# Reading a minibinder interface with the arginine repressor

The target is the arginine repressor from an Oscillospiraceae bacterium, possibly a single domain of it: MTKSNRLMLIKDIVENNTISTQQDLMNYLSEHGFEITQATVSRDMKELGLTKALNENGVYCYRLPKSASTNEVISKFRRIFRESVISLKISGNIVIIKCFTGMGNAACEALDIMEFEQILGTIAGDNTIFAVVESADKGEELISELNKLLGV

The starting minibinder is: DDDDDDDEERERRARFRRVLKLALEVAELLLELAVKKKGGDGDDDDEKEFRQFRAELESYFAELASMSPAEMSRAFGEIRRILKEILRLAQ

Computed backbone of the complex, before any changes:
């Protein structure tokens, strides 16, 4: 079991359940097959920045830090990208993103916010984005990442 | 007229409406972040602009389901303008 996988699970548990104590969190982790010490859970909670705050139902529970608002923005831009894009192609070091008519700028803004390190720059028209990458290998990496967003 | 063409047009318009709704939701979230970044330290001009943007976004939300294609196209242009202004003010 990796630390990254454990942190992702804790995040999912806290986002989808009302967790008021460390013991509640440990119980959920045990139910998912993770048997870890309280010291490890406490350290993980510190690393994730969990704090107690009121939820939307007025119950005092562990919540992810306020940077969740930024994550919501990124999540919605991912959805905009998915709704706007028809197909992806690559030509050398240019990734060509075809979009529905009128949606090229929306898709490009969504793409820019996601800050893919492979992209050196973009140009958007009404229905097409050219994303310039450093090399063909970086272009294939970008295509793989974008396909994950598109559910391919 | 071909039923396949009508279905494709209906799906295209529905997709555009979904993108428009997402853009409105993003604009609202960015406006909330911009207001928090100012920390209530803004002057009367900043507060007035934020109130104006909020009112415009609320109006578009209220009309979204009933917008014609032409209305959606114009609203999209205005929402993009509002997004850019919010991002500029948050700099």
């Amino acid at each position: 079991m990796t630390k990254s996988n454990r942190l992702m699970l804790i995040k999912d548990i806290v986002e989808n359940n009302t967790i008021s104590t460390q013991q509640d969190l440990m119980n959920y982790l045990s139910e998912h097959g993770f048997e870890i010490t309280q010291a490890t859970v406490s350290r993980d909670m510190k690393e994730l920045g969990l704090t107690k705050a009121l939820n939307e139902n007025g119950v005092y529970c562990y919540r992810l830090p306020k940077s969740a608002s930024t994550n919501e923005v990124i999540s919605k831009f991912r959805r905009i990208f998915r709704e706007s894009v028809i197909s992806l192609k690559i030509s050398g070091n240019i990734v060509i993103i075809k979009c529905f008519t009128g949606m090229g700028n929306a898709a490009c803004e969504a793409l820019d916010i996601m800050e893919f390190e492979q992209i050196l720059g973009t140009i958007a028209g009404d229905n097409t984005i050219f994303a310039v990458v450093e090399s063909a290998d970086k272009g294939e990496e970008l295509i793989s990442e974008l396909n994950k967003l598109l559910g391919v | 007229d071909d039923d396949d063409d009508d279905d494709e047009e209906r799906e295209r318009r529905a997709r555009f409406r979904r993108v428009l709704k997402l853009a409105l939701e993003v604009a609202e979230l960015l406006l909330e972040l911009a207001v928090k970044k100012k920390g209530g330290d803004g002057d009367d001009d900043d507060e007035k602009e934020f109130r104006q943007f909020r009112a415009e976004l609320e109006s578009y939300f209220a009309e979204l389901a009933s917008m014609s294609p032409a209305e959606m196209s114009r609203a999209f242009g205005e929402i993009r303008r509002i997004l850019k202004e919010i991002l500029r003010l948050a700099q």

The site is largely helical, with nonpolar target residues V73, F77, I80, M103 and A106 among charged K76, R79, E83 and E109. The binder meets it mainly through helix 1, joined by helix 3. All structures and binding outcomes here are computed predictions, and none comes from an assay. Each round edits the current lead, the best design so far.

## 1. L29N

Q: What happens when L29N puts a polar amide on helix 1?

A: It is predicted to diminish binding greatly. The leucine rests against target E72, V73 and K76, whereas the variant cannot be placed reliably. Asparagine probably makes a poor partner for valine and the carbon stems of the charged residues. The starting design remains the current lead.

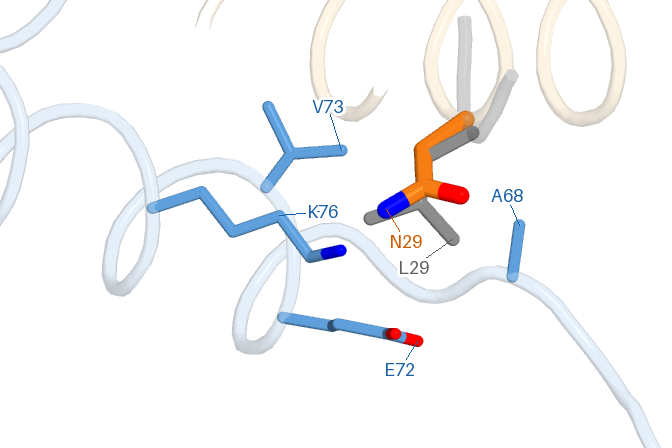
L29N, with the old side chain gray, the new one orange, and target A68, E72, V73 and K76 blue. In every panel, a dashed line is a polar contact in that particular model; some don't hold up in repeat predictions, and the text doesn't count them.

## 2. F16L, L22D, A23I

Q: How does helix 1 take F16L, L22D and A23I together?

A: The variant scores far below the current lead. Originally, binder F16 meets target M103, binder L22 lies against target R79 and I80, and binder A23 grazes that same I80. Afterwards, no dependable binding arrangement emerges. Aspartate beside a nonpolar surface is a plausible culprit, but the edits are not separated.

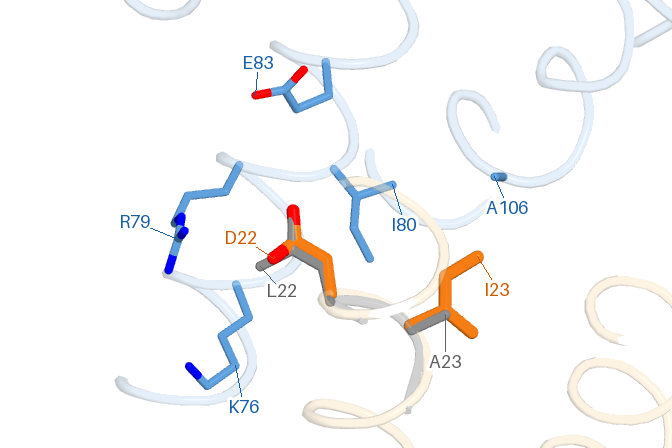
L22D and A23I, laid onto the earlier pose, near target R79, I80 and A106.

## 3. V26L

Q: V26L adds one carbon on helix 1. Does that matter?

A: Yes, it is predicted to be harmful. Valine contacts target K76 and F77, while leucine keeps only F77. The binder shifts, its L29 losing target K76 and its L30 losing target V73. The larger side chain seems to unseat its neighbours.

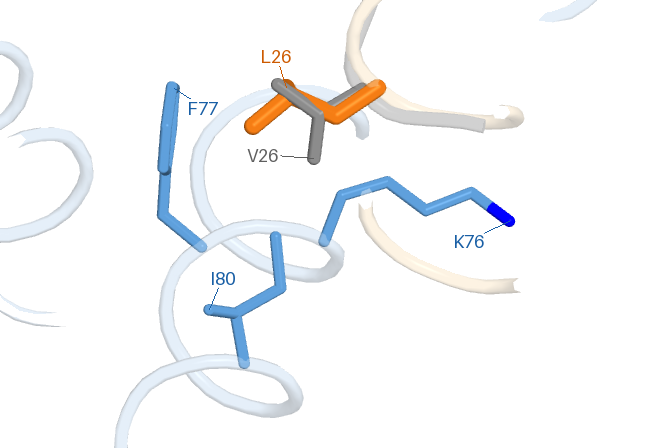
V26L beside target K76, F77 and I80, with the old binder laid onto the new pose.

## 4. A23M

Q: What about lengthening another helix 1 side chain with A23M?

A: This is predicted to boost binding, and it joins the current lead. Alanine only brushes target I80; methionine lightly reaches both I80 and A106. Binder L83 also gains contact with target F77. A flexible nonpolar chain may fill spare room here, though its own contacts are faint.

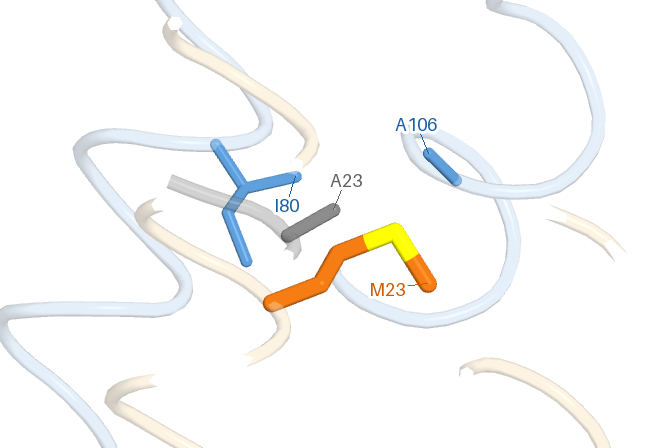
A23M with target I80 and A106.

## 5. L22R

Q: Can arginine stand in for leucine on helix 1, as L22R?

A: The variant is far less likely to bind, by the model. Leucine sits on target R79 and I80, and with arginine the binder has no convincing placement. Repulsion from target R79 may contribute. Since aspartate also featured in a large loss, the simpler inference is that this position needs a nonpolar side chain.

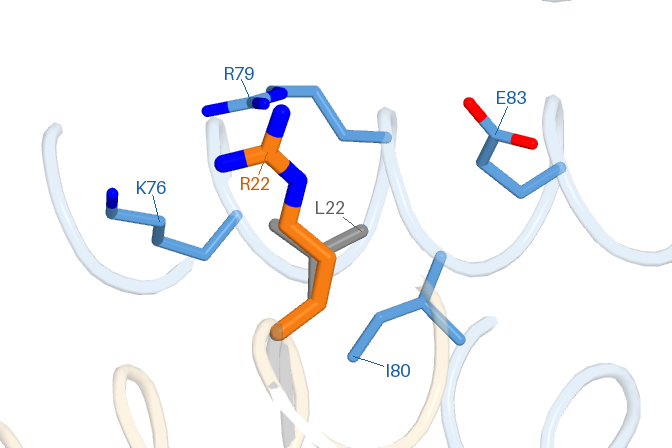
L22R, laid onto the earlier pose, among target K76, R79, I80 and E83.

## 6. I79V, L83I, L87E

Q: What follows from I79V, L83I and L87E on helix 3?

A: The set is predicted to be harmless, without gain, and is not kept. Binder position 79 has no lasting contact either way. Position 83 trades target F77 for a light touch on E109, and position 87 leaves target I113 and brings a negative charge near E109. These changes look unfavourable, so the contacts do not explain the tie.

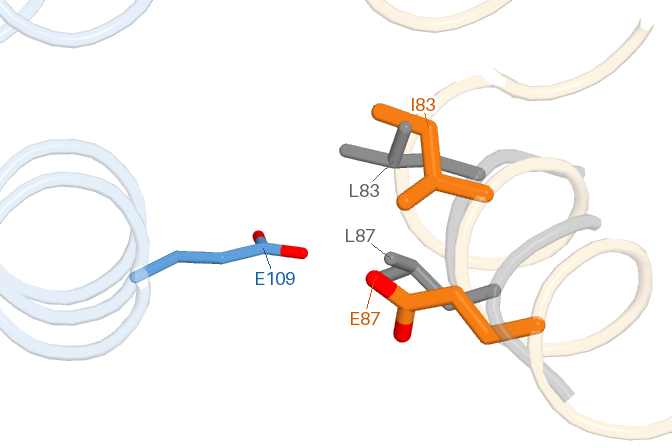
L83I and L87E near target E109, with the old binder laid onto the new pose.

## 7. F76L

Q: F76L removes an aromatic ring from helix 3. What is the effect?

A: The result is expected to be a stronger binder and becomes the current lead. Phenylalanine leans on target A106, whereas leucine just skims target G102. Binder R15, M23 and R80 gain packing against target M103, I80 and E109 respectively, while binder L83 loosens from target F77. Perhaps the smaller side chain lets the others settle closer.

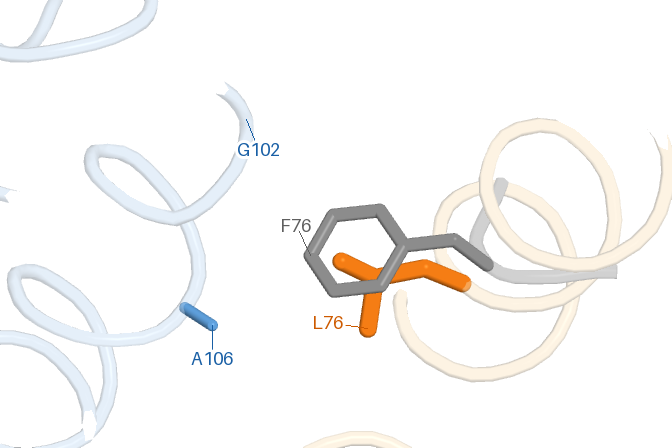
F76L with target G102 and A106.

## 8. V19K

Q: How does V19K, a lysine on helix 1, fare?

A: It is predicted to be very harmful. Valine nestles against target E83 and M103, and the lysine variant finds no trustworthy position. Although lysine can pair with glutamate, burying a long charged chain here probably costs more than pairing returns.

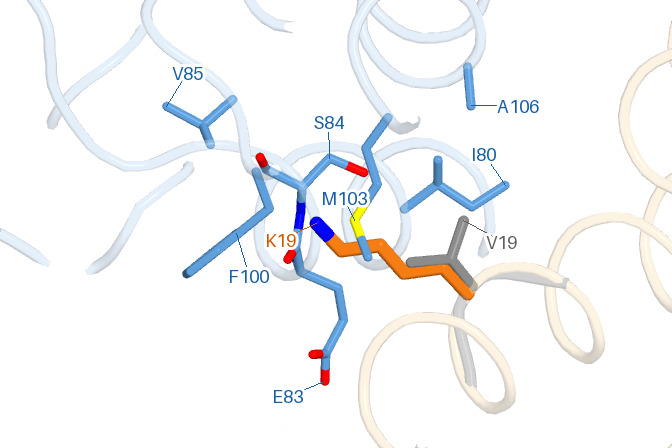
V19K, laid onto the earlier pose, near target I80, E83, F100 and M103.

## 9. R12H, L30I, L83I

Q: What if R12H and L30I on helix 1 accompany L83I on helix 3?

A: The trio scores above the current lead, and all three are carried forward. Binder R12 has no steady partner, but histidine hydrogen-bonds to the backbone of target T101 and lies against M103. Position 30 keeps target V73, and position 83 exchanges a faint contact with target F77 for one with E109. Binder M23 gains packing on target A106, while binder R80 loses its packing on target E109. Histidine offers the most visible explanation, but no variant isolates it.

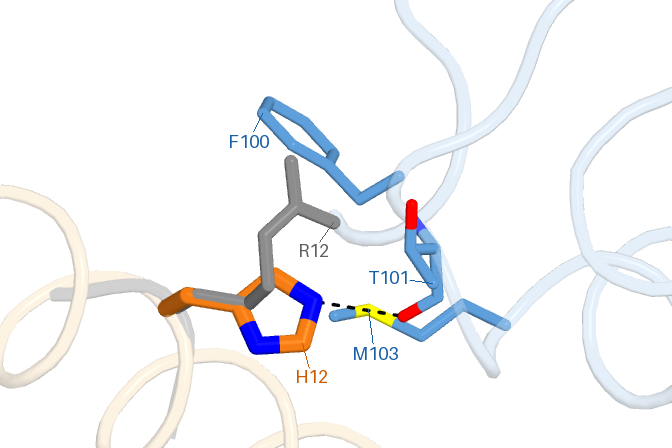
R12H by target F100, T101 and M103, with the old binder laid onto the new pose.

## 10. L31V, L33M, L89I

Q: Do L31V and L33M on helix 1, with L89I on helix 3, change anything?

A: The variant scores about level, so the current lead stays. Binder positions 31 and 89 do not engage the target before or after. Position 33 goes from touching target A68 and S69 to S69 alone, suggesting a forgiving edge.

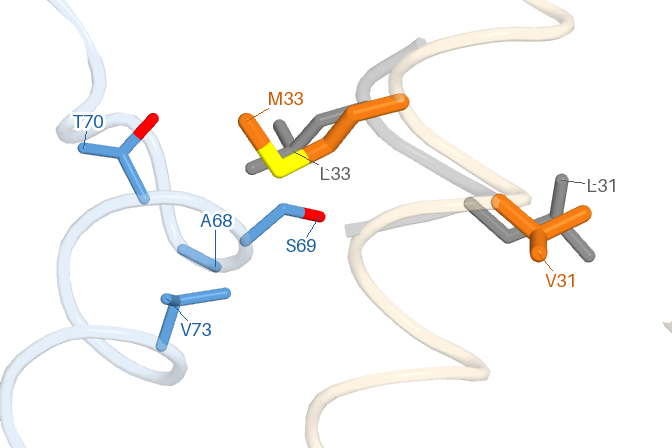
L33M and L31V with target A68, S69, T70 and V73.

## 11. V26E

Q: What does an acidic side chain do on helix 1, as V26E?

A: It is predicted to diminish binding sharply. Contacts move from target K76 and F77 to V73 and F77. Binder R80 gains a hydrogen bond to target N105, and binder L33 loses target A68. The carboxylate probably gives up water among nonpolar neighbours and, like leucine earlier, may be too large.

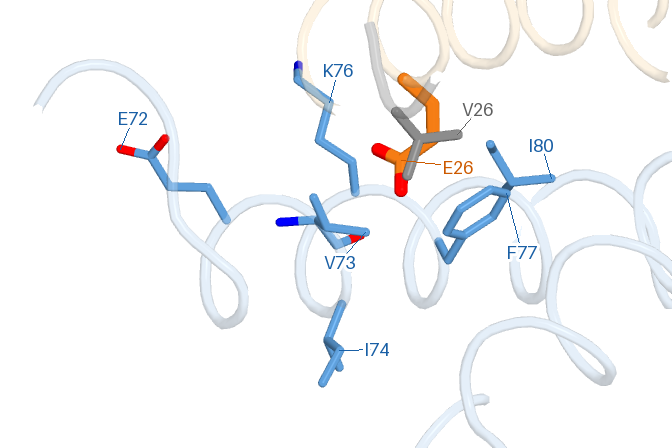
V26E among target V73, K76, F77 and I80.

## 12. L33M, E47Q, S66G

Q: And L33M on helix 1 combined with E47Q and S66G on helix 2?

A: This design is about as likely to bind, by the model, and is set aside. Methionine now retains target A68 and drops S69, again suggesting some latitude beside this loop. Neither helix 2 position holds a target contact in either design.

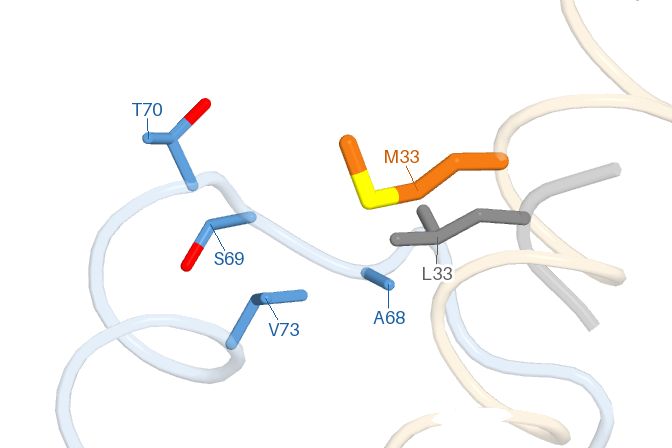
L33M near target A68, S69, T70 and V73.

## 13. F16L, V26M, I83V

Q: F16L and V26M on helix 1 and I83V on helix 3 all stay nonpolar. How do they do?

A: The variant is expected to be a weaker binder. Position 16 keeps target M103, position 26 keeps target K76 and F77, and position 83 sits more firmly on target E109. Binder R80 gains contacts with target N105, C108 and E109, but binder H12 loses target M103. The contacts give no clear explanation. Extra bulk at position 26 would fit earlier rounds, though it is not isolated here.

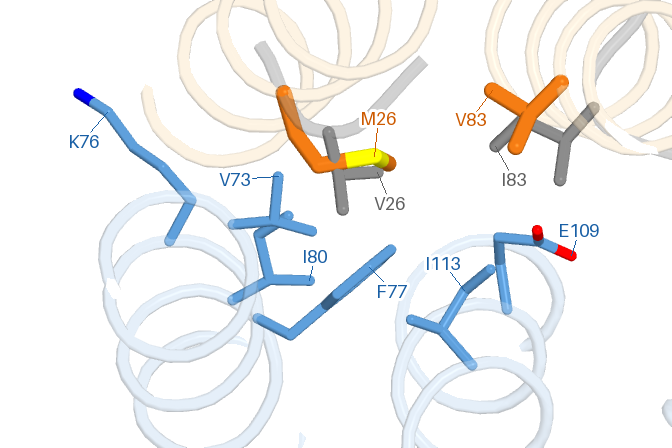
V26M and I83V with target K76, F77, I80 and E109.

## 14. F16A, F61L, I83F

Q: What comes of F16A, F61L and I83F, one on each helix?

A: Together they score below the current lead. Alanine at 16 hardly reaches target M103, which binder V19 also loses, and position 61 lets go of target L54. The new phenylalanine meets target F77 and E109, but this apparently cannot repay the packing lost elsewhere.

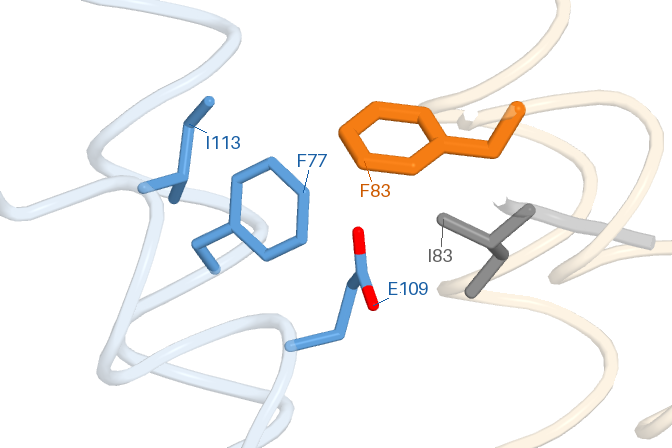
I83F beside target F77, E109 and I113.

## 15. G40D

Q: Does G40D, in a binder loop, make a difference?

A: It is predicted to be harmless but no better, and is not adopted. Neither residue has a stable target contact, so the added charge presumably stays in water.

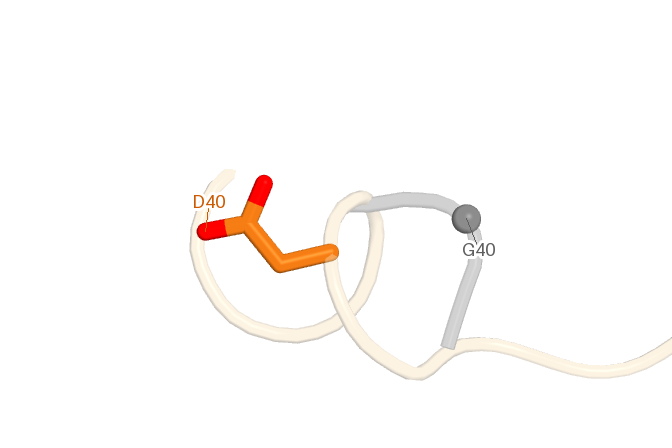
G40D, with the old binder laid onto the new pose and no target residue close enough to draw.

## 16. R54F

Q: What does R54F, a new ring on helix 2, bring?

A: It scores about the same as the current lead, which stands. Neither arginine nor phenylalanine holds on to the target, and nonpolar surface without a partner probably adds little.

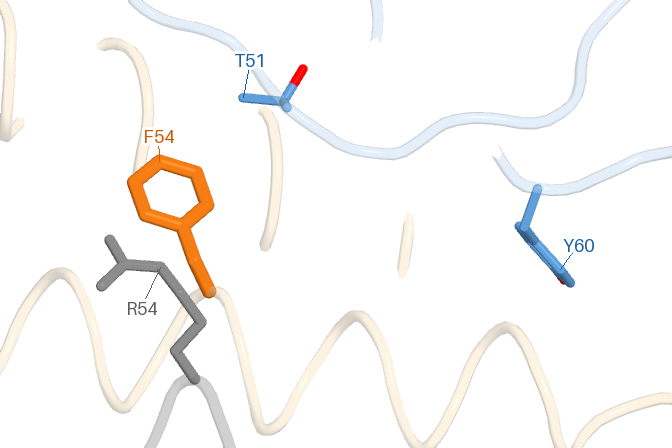
R54F with target T51 and Y60.

## 17. S66G

Q: How does S66G on helix 2 behave alone?

A: Predicted binding is essentially unchanged, and the edit is left out. Neither residue makes a persistent target contact. Binder L33 loses target A68 at no evident cost, consistent with a tolerant edge.

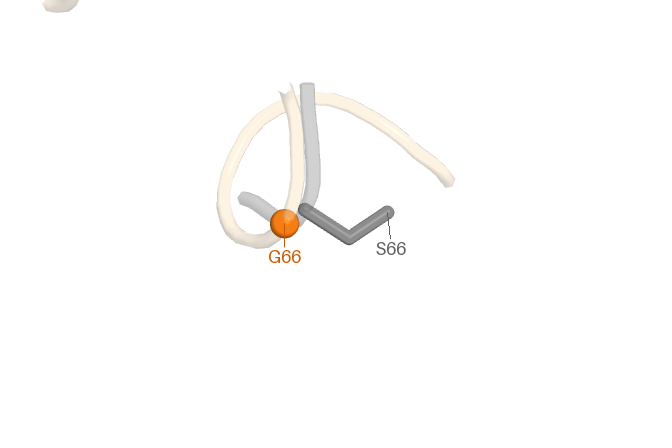
S66G, with no target residue near enough to show.

## The resulting design and what the target wants

The best design comes from round 9, carries R12H, A23M, L30I, F76L and L83I, and is expected to be a far stronger binder than the start, with a confidently modelled interface: DDDDDDDEEREHRARFRRVLKLMLEVAELILELAVKKKGGDGDDDDEKEFRQFRAELESYFAELASMSPAEMSRALGEIRRIIKEILRLAQ

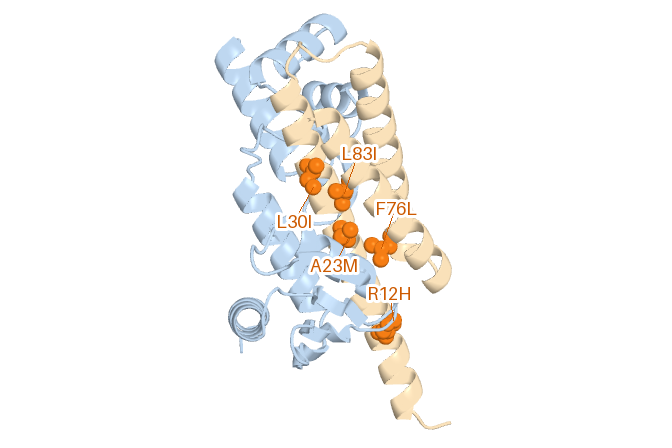
The whole final complex, with the target pale blue, the binder pale orange and side chains that differ from the start as orange spheres.

The predictions favor a nonpolar face on binder helix 1: V19 against target E83 and M103, L22 against target R79 and I80, a compact V26 against target K76 and F77, and L29 against target A68, E72 and K76. They also favor methionine at binder position 23, reaching target I80 and A106, and leucine over phenylalanine at 76, which rests on target A106 in the final model.

Around this core, binder R15 and R18 form salt bridges with target E83, binder E25 with target K76, and binder R80 with target E109, though no round edits them. Binder H12 and F16 cover target M103, with support only from combined edits.

The predictions argue against charge at binder positions 19, 22 and 26, a small polar residue at 29, and side chains larger than valine at 26. Position 33 accepts methionine, and edits confined to positions that stay off the target leave predicted binding about where it was.